# Mutating a nanobody against a PepSY-like domain

The binder covers a surface made mostly of β-strands, where exposed aromatic and aliphatic side chains lie beside charged ones. This surface belongs to a beta-lactamase-inhibitor-like PepSY-like domain-containing protein from a Chitinophagaceae bacterium.

Target sequence: MATVALTVSAFAADVNKVSYRAIKHFTAEFKAAENVKWEVKEQFTRARFMYDGIPMEIYYSTDGELIGTSRLVQFESLPTRALVSLKERYKGYDFAEVIYFEHAQEGTHFYITAIKDGIKKVLKVDTEGSVSVFTKY

Starting nanobody (VHH): QVQLQESGGGLVQAGGSLRLSCAASGTISRILVMGWYRQAPGKERELVAGIFFDGGTNYADSVKSRFTISRDNAKNTVYLQMNSLKPEDTAVYYCAATLMGGGDEDYWGQGTQVTVSS

Here is the predicted structure of the unmutated complex.
């Protein structure tokens, strides 16, 4: 009589802490998500998951309101204007770790690590292809 | 792989102001959120303010109208402007960072003391 309930309790600990609002939104938006792992932190709640083989993260406020999503993307996924700009302005740099972030309120940006001679820069690219320096090493 | 260095703490009279700084270095391209926590003697560490890499902020209720968190992305530095300080704000203030992707670890500075005298 007690076999299934114990197994469910062991795996549901963190998900039981997640806002119902976040769970409702997530299950509606990502019905085919696999390997879903929830974390409830003081500043936010996140789910890490696989969707069609792509690792993704989604972030919610403590009230369960969507903040945004993130995933790694290929360099060639950048807007054309940005690709041209990067090749001209950052000649000799290698580009790595392109992060695609969709913010629910502030829109979508790409974040790119640019490396030359051991020097790293983080570049921010908007959807119109404008490139700026985000952080410096 | 992220290093955090706090500065700006000190002794201040009640009603005064301080500005804390937290400079991040290392593999900072994945920083999701930076924030300030504080721990007073005999109390648990508590969230004071956080700022997401896209500019979104949150605050503890006890500081909401008095403290402001902000960011200078060019310097990868987060600031906490603390106004109208009270003796109850006396604590060690810690900077913390959470990264997108990778492991679950948060990164912490060593802390800076803030002491508010009456």
């Amino acid at each position: 009589m007690a076999t299934v309930a114990l197994t469910v309790s062991a795996f549901a600990a963190d998900v039981n802490k997640v806002s119902y609002r976040a769970i409702k939104h997530f299950t509606a938006e990502f019905k085919a998500a696999e390997n879903v792992k929830w974390e409830v932190k003081e500043q936010f709640t996140r789910a890490r998951f696989m969707y069609d083989g792509i690792p993704m993260e989604i972030y919610y406020s403590t009230d369960g309101e969507l903040i945004g999503t993130s995933r790694l993307v290929q360099f060639e996924s950048l807007p054309t204007r940005a690709l041209v700009s990067l090749k001209e302005r950052y000649k000799g740099y290698d580009f790595a770790e392109v992060i695609y972030f969709e913010h629910a309120q502030e829109g979508t940006h790409f974040y790119i690590t640019a490396i030359k001679d051991g020097i790293k820069k983080v570049l921010k690219v908007d959807t119109e292809g404008s490139v700026s320096v985000f952080t410096k090493y | 792989q992220v290093q955090l260095q706090e500065s700006g703490g000190g002794l201040v009279q009640a009603g005064g102001s301080l500005r804390l700084s937290c400079a991040a270095s290392g593999t900072i391209s994945r920083i999701l959120v930076m924030g300030w926590y504080r721990q007073a003697p005999g109390k648990e560490r508590e969230l004071v303010a956080g700022i997401f890499f896209d500019g979104g902020t949150n605050y503890a209720d006890s500081v909401k109208s008095r403290f402001t968190i902000s960011r200078d992305n060019a310097k990868n530095t987060v600031y906490l402007q603390m106004n109208s300080l009270k003796p109850e704000d006396t604590a060690v203030y810690y900077c913390a960072a959470t990264l997108m992707g990778g492991g679950d670890e948060d990164y912490w500075g060593q802390g800076t003391q803030v002491t508010v005298s009456s």

Residues are numbered sequentially along each chain, not by an antibody scheme. All structures and changes in binding are computed, and none has been confirmed by measurement. Every mutation is in the binder, and each mutant is compared with the working design, the best one so far.

## I28A+F53Y+D104N

In CDR1, I28 rests on target Y137. In CDR2, F53 lies against target F101, Y111 and F134. In CDR3, D104 forms a salt bridge with target R48, close to the like-charged E39. The modelled interface after I28A+F53Y+D104N is plausibly far less stable. The mutant cannot be placed reliably on the target, so the contacts cannot show which mutation is responsible.

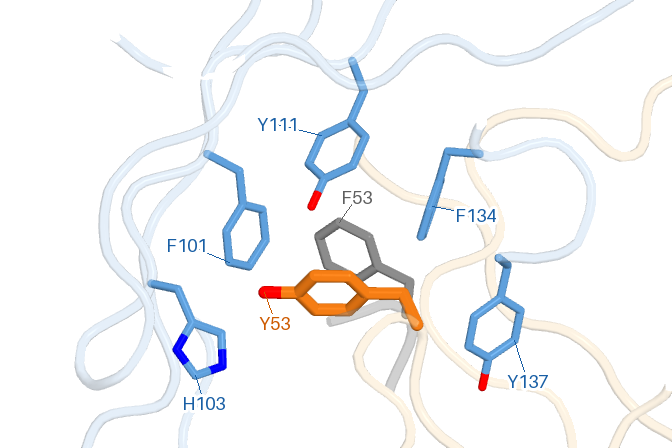
F53Y near target F101, Y111 and F134, with the old side chain gray, the new one orange and target residues blue. Each close-up shows one of several predicted models, with close polar atoms joined by dashes; the text follows the consensus of the predictions, so the two can differ.

## G26R+S29N

The backbone of G26 hydrogen-bonds to target Y137, and S29, also in CDR1, touches target V122. The prediction is that G26R+S29N weakens binding. R26 finds no lasting partner, and N29 lies against target T113 instead. Larger side chains may displace the loop, though their effects cannot be separated.

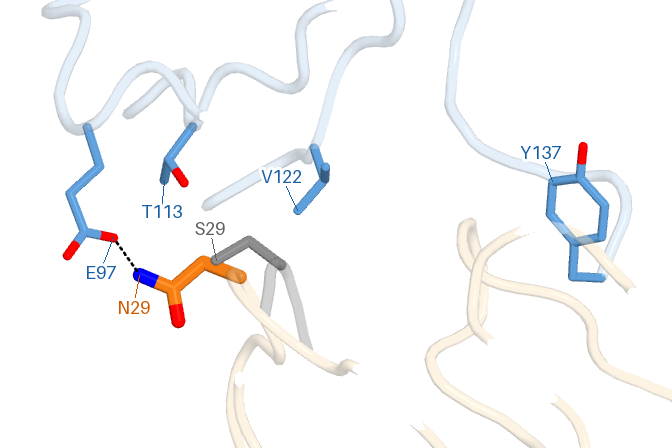
S29N with target T113 and V122.

## T27Y+R30K+D106Q

In CDR1, T27 has no regular contact and R30 grazes target E97 and I99, while D106 in CDR3 pairs with target K41. For this binder, T27Y+R30K+D106Q is expected to hinder binding severely. No dependable binding geometry emerges. Losing the charge opposite K41 is one possible cause.

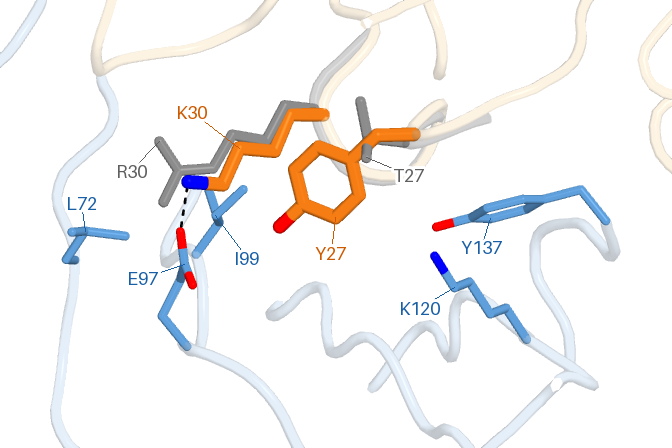
R30K and T27Y with target E97, I99, K120 and Y137.

## F53L+G101S+D104R

F53 occupies the target's aromatic patch, the G101 backbone in CDR3 bonds to target E57, and D104 pairs with target R48. With F53L+G101S+D104R, predicted affinity worsens. L53 keeps the same partners and S101 adds a bond to E57, but R104 loses contact, and binder G102 and G103 lose their backbone bonds to R48. Repulsion between the arginines may push the loop away.

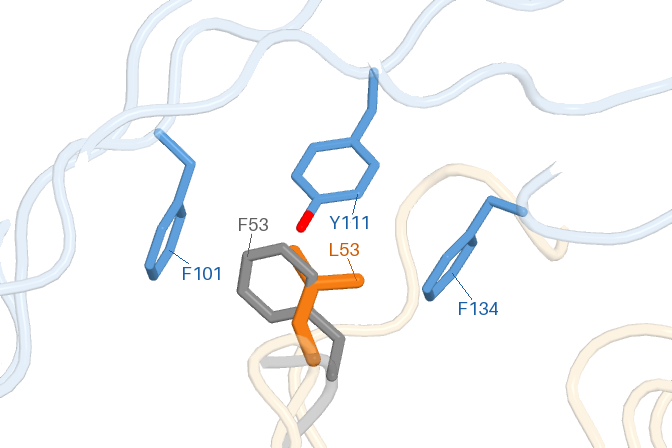
F53L with target F101, Y111 and F134.

## F52Y

F52 in CDR2 sits against target F44 and I67. The computed interface after F52Y is plausibly much less stable. Y52 leaves both partners for target Q43, bonding to its backbone. The hydroxyl probably suits the nonpolar site poorly, and the new bond seems not to repay the lost packing.

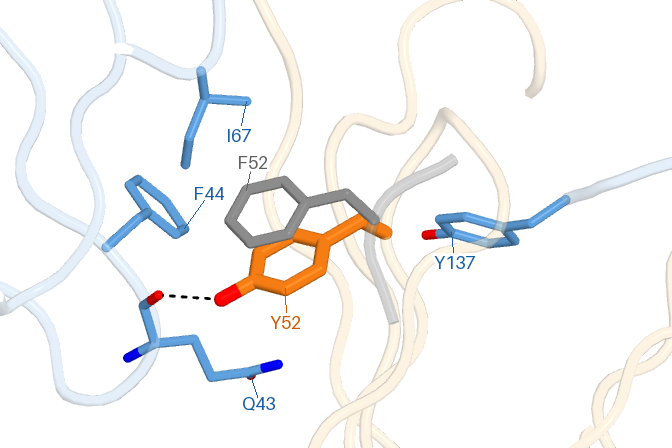
F52Y with target Q43, F44 and I67.

## T98L

T98 in CDR3 lies against target K41 and F44. T98L is expected to weaken binding greatly. L98 touches the same residues, and binder D104 even gains a salt bridge to target K37, so the contacts do not explain the loss. Leucine may be too bulky here.

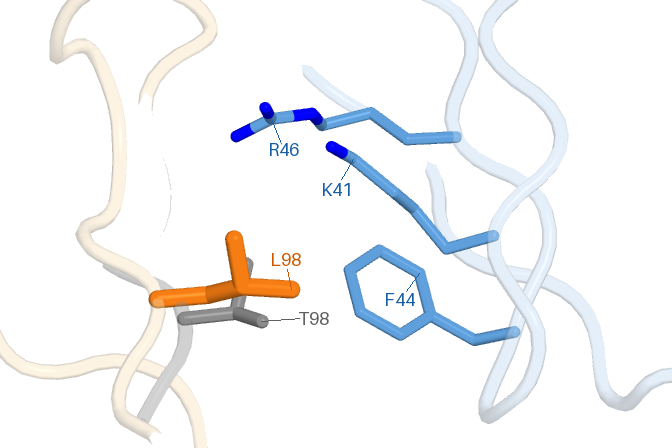
T98L with target K41, F44 and R46.

## G101S

Binder G101 meets target E57 through its backbone. On its own, G101S is predicted to be roughly binding-neutral. Serine keeps that bond and adds one to target S70, perhaps gaining little because it replaces bonds to water. The starting nanobody remains the working design.

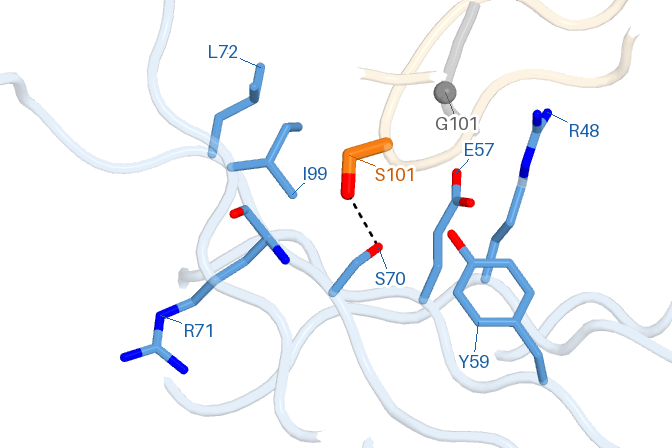
G101S with target E57 and S70.

## S29A+M34V+G101A

S29 touches target V122, M34 in CDR1 brushes target Q43, and G101 bonds to target E57. With S29A+M34V+G101A, computed affinity improves, and this mutant becomes the working design. A29 nestles against target Y111, T113 and V122, with a backbone bond to T113. A101 keeps its bond and reaches target L72, while V34 makes no persistent contact. Closer nonpolar packing may contribute, but no single mutation can be credited.

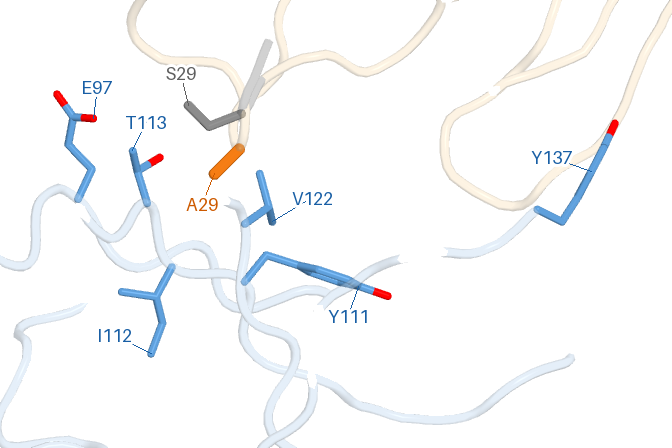
S29A with target Y111, T113 and V122.

## A29P

A29 contacts target Y111, T113 and V122. The predicted interface after A29P is plausibly less stable. P29 only skims target V122 and F134, and the backbone bond to T113 disappears, as does that from binder L99 to target R46. Proline is rigid and lacks an amide hydrogen, so it probably reshapes CDR1.

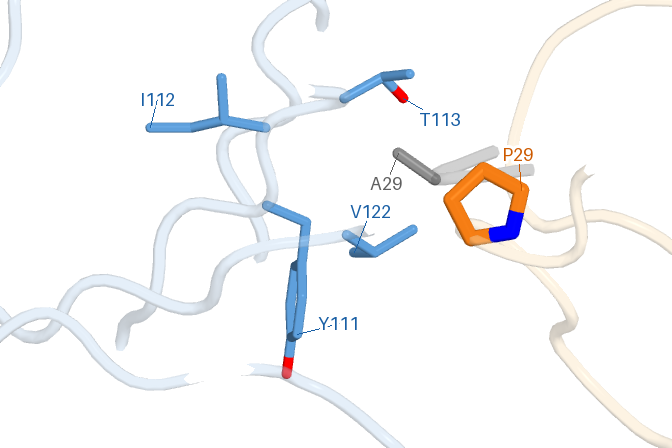
A29P with target Y111, T113 and V122.

## A101G

A101 bonds to target E57 and touches target L72. The expectation is that A101G leaves binding about unchanged. Glycine keeps only the backbone bond. The methyl group thus seems to add little, which points to S29A, M34V or both for the earlier gain. The working design retains alanine.

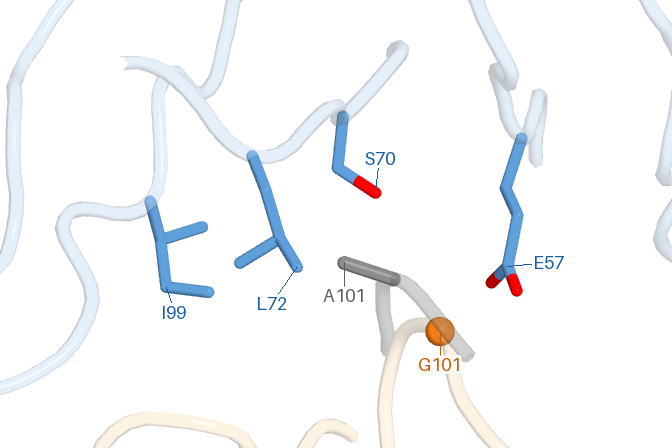
A101G with target E57 and L72.

## I51L

I51 in CDR2 has no consistent contact with the target. For this binder, I51L is modelled as essentially binding-neutral and is not kept. L51 just reaches target Q43, suggesting a position at the margin of the interface.

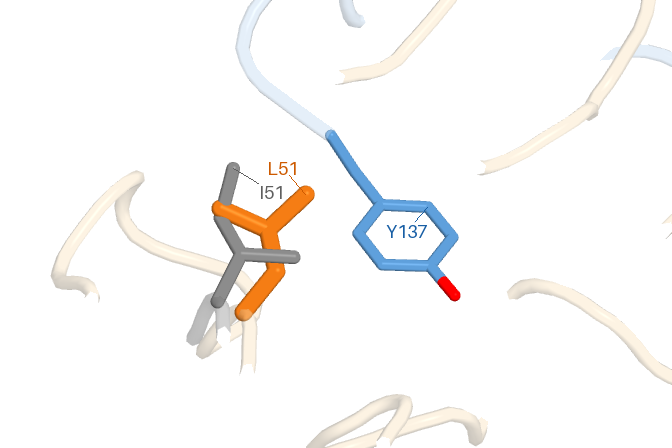
I51L with target Y137.

## G26Q+I28D

In the working design's model, G26 grazes target T113 and K120, and I28 rests on target V122. With G26Q+I28D, predicted affinity is roughly maintained, and neither mutation is kept. Q26 lies against K120 and D28 makes only light contact, while binder T27 gains target K121 and V122. This stretch of CDR1 appears able to trade partners.

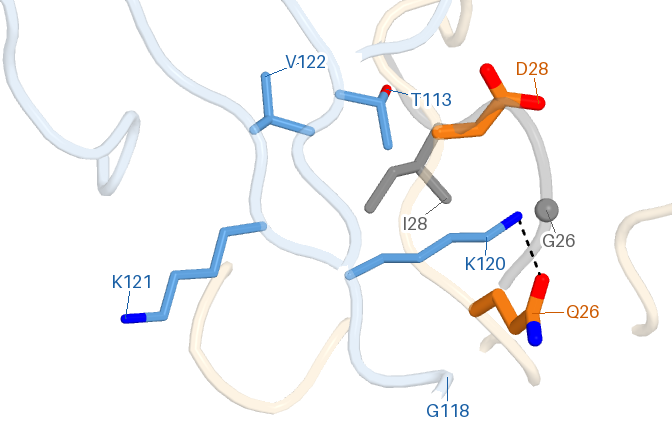
I28D and G26Q with target T113, K120, K121 and V122.

## A101F

Beyond its backbone bond to target E57, A101 touches only target L72. The modelled interface after A101F is plausibly more stable, and the mutation joins the working design. The ring spreads across target P55, M56, E57, S70, R71 and L72 while the bond persists. It probably buries surface that glycine, serine and alanine are too small to cover.

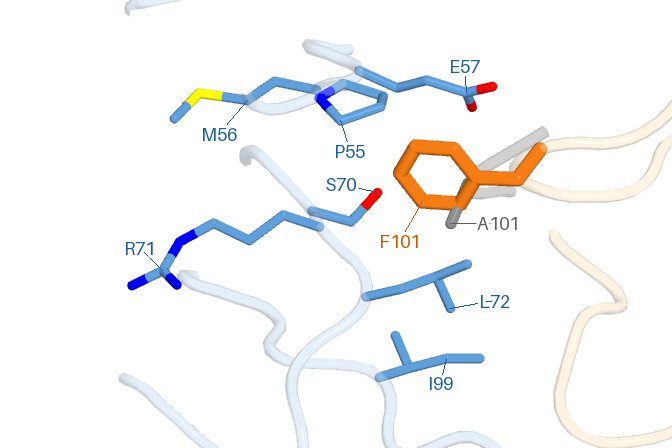
A101F with target P55, M56, E57, S70, R71 and L72.

## I51A

I51 now lightly touches target Q43. I51A is predicted to leave binding much as it is, and isoleucine stays. Alanine makes the same faint contact, again suggesting that this side chain contributes little.

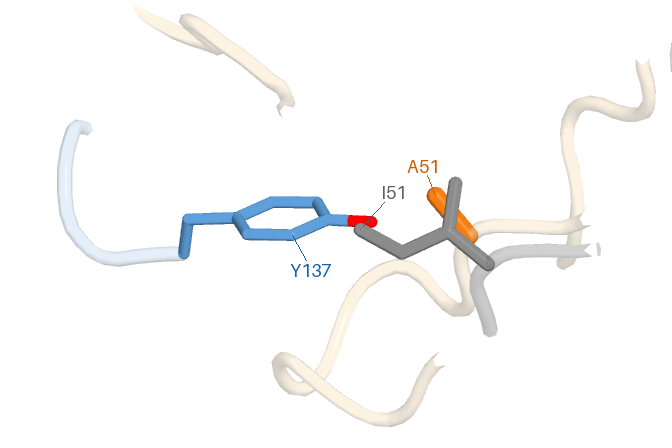
I51A with target Y137.

## I31L+D54F

I31 in CDR1 has no stable partner, while D54 in CDR2 touches and hydrogen-bonds to target H103. For this binder, I31L+D54F is expected to help binding, and both mutations enter the working design. F54 gives up the bond but lies against target I67, F101 and H103, whereas L31 stays out of contact. Added hydrophobic packing is the likeliest reason, although D54F is not tested alone.

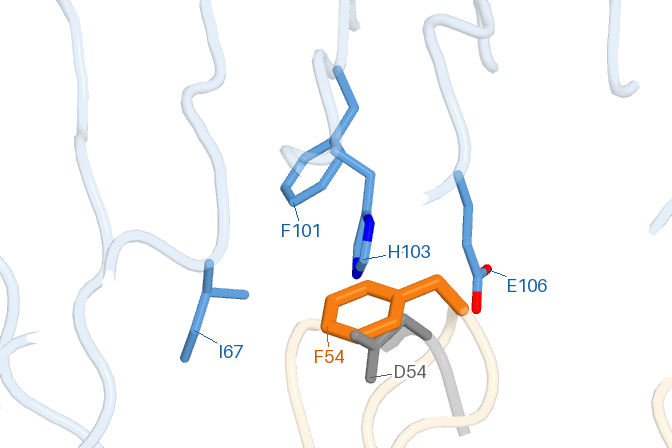
D54F with target I67, F101 and H103.

## G26R+F101L

G26 here bonds to target Y137, and binder F101 covers the patch between target P55 and L72. With G26R+F101L, computed affinity is about maintained, and the working design stands. R26 loses the bond, though binder T27 gains bonds to the target backbone at K120 and K136. L101 leaves P55 and M56 but keeps the rest and adds target I99. Leucine may be an adequate substitute, unless the two mutations offset each other.

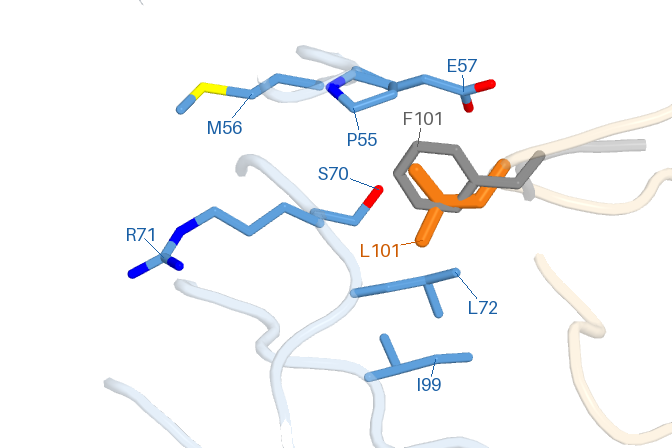
F101L with target E57, S70, R71, L72 and I99.

## F101G

Binder F101 combines broad packing with its backbone bond to target E57. The predicted interface after F101G is plausibly less stable. Only the bond remains, supporting the inference that the ring's benefit comes from the surface it buries.

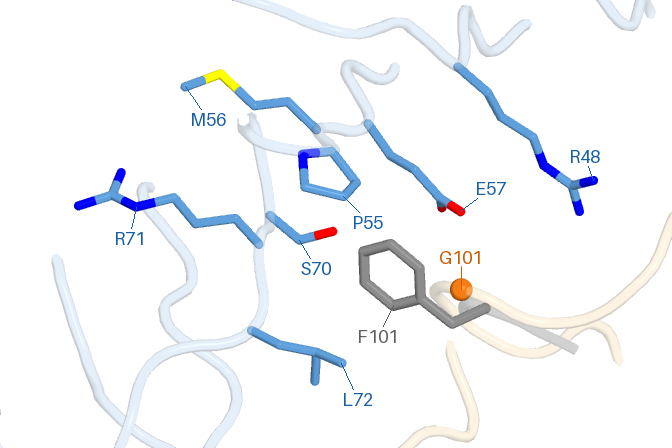
F101G with target P55, M56, E57, S70, R71 and L72.

## The final design

The best design carries S29A+I31L+M34V+D54F+G101F. It is predicted to bind far better than the starting nanobody, with a confidently modelled interface.

Final sequence: QVQLQESGGGLVQAGGSLRLSCAASGTIARLLVVGWYRQAPGKERELVAGIFFFGGTNYADSVKSRFTISRDNAKNTVYLQMNSLKPEDTAVYYCAATLMFGGDEDYWGQGTQVTVSS

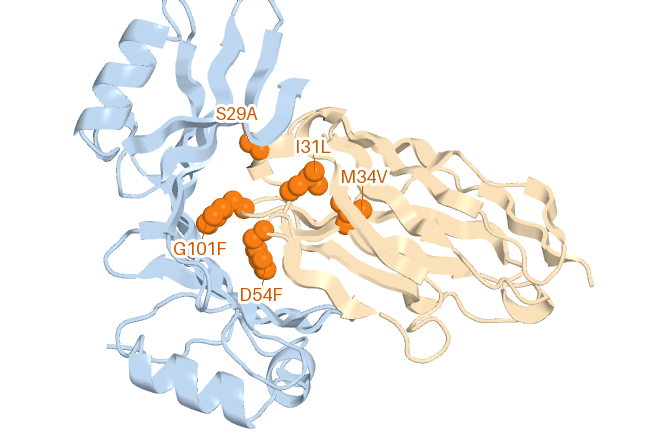
The final complex, with the target pale blue, the binder pale orange and side chains that differ from the start as orange spheres.

## What this target wants from a binder

The predictions favor broad hydrophobic coverage. The clearest case is binder position 101, where phenylalanine, or possibly leucine, covers the patch around target E57 and L72 and small residues fall short. In CDR2, phenylalanines at 52, 53 and 54 cover target F44, I67, F101, H103, Y111 and F134, although only position 52 is tested alone. Alanine appears to suit position 29, beside target V122, and threonine is preferred to leucine at 98.

The favored design also keeps CDR3's polar contacts: backbone bonds to target R46, R48 and E57, and aspartates at 104 and 106 facing target K37, R48 and K41. Mutants lacking either aspartate fare worse in the predictions, though always alongside other mutations. Position 51 seems tolerant, and 26 and 28 may be too. The models argue against tyrosine at 52, leucine at 98, proline at 29 and, less certainly, a positive charge at 104.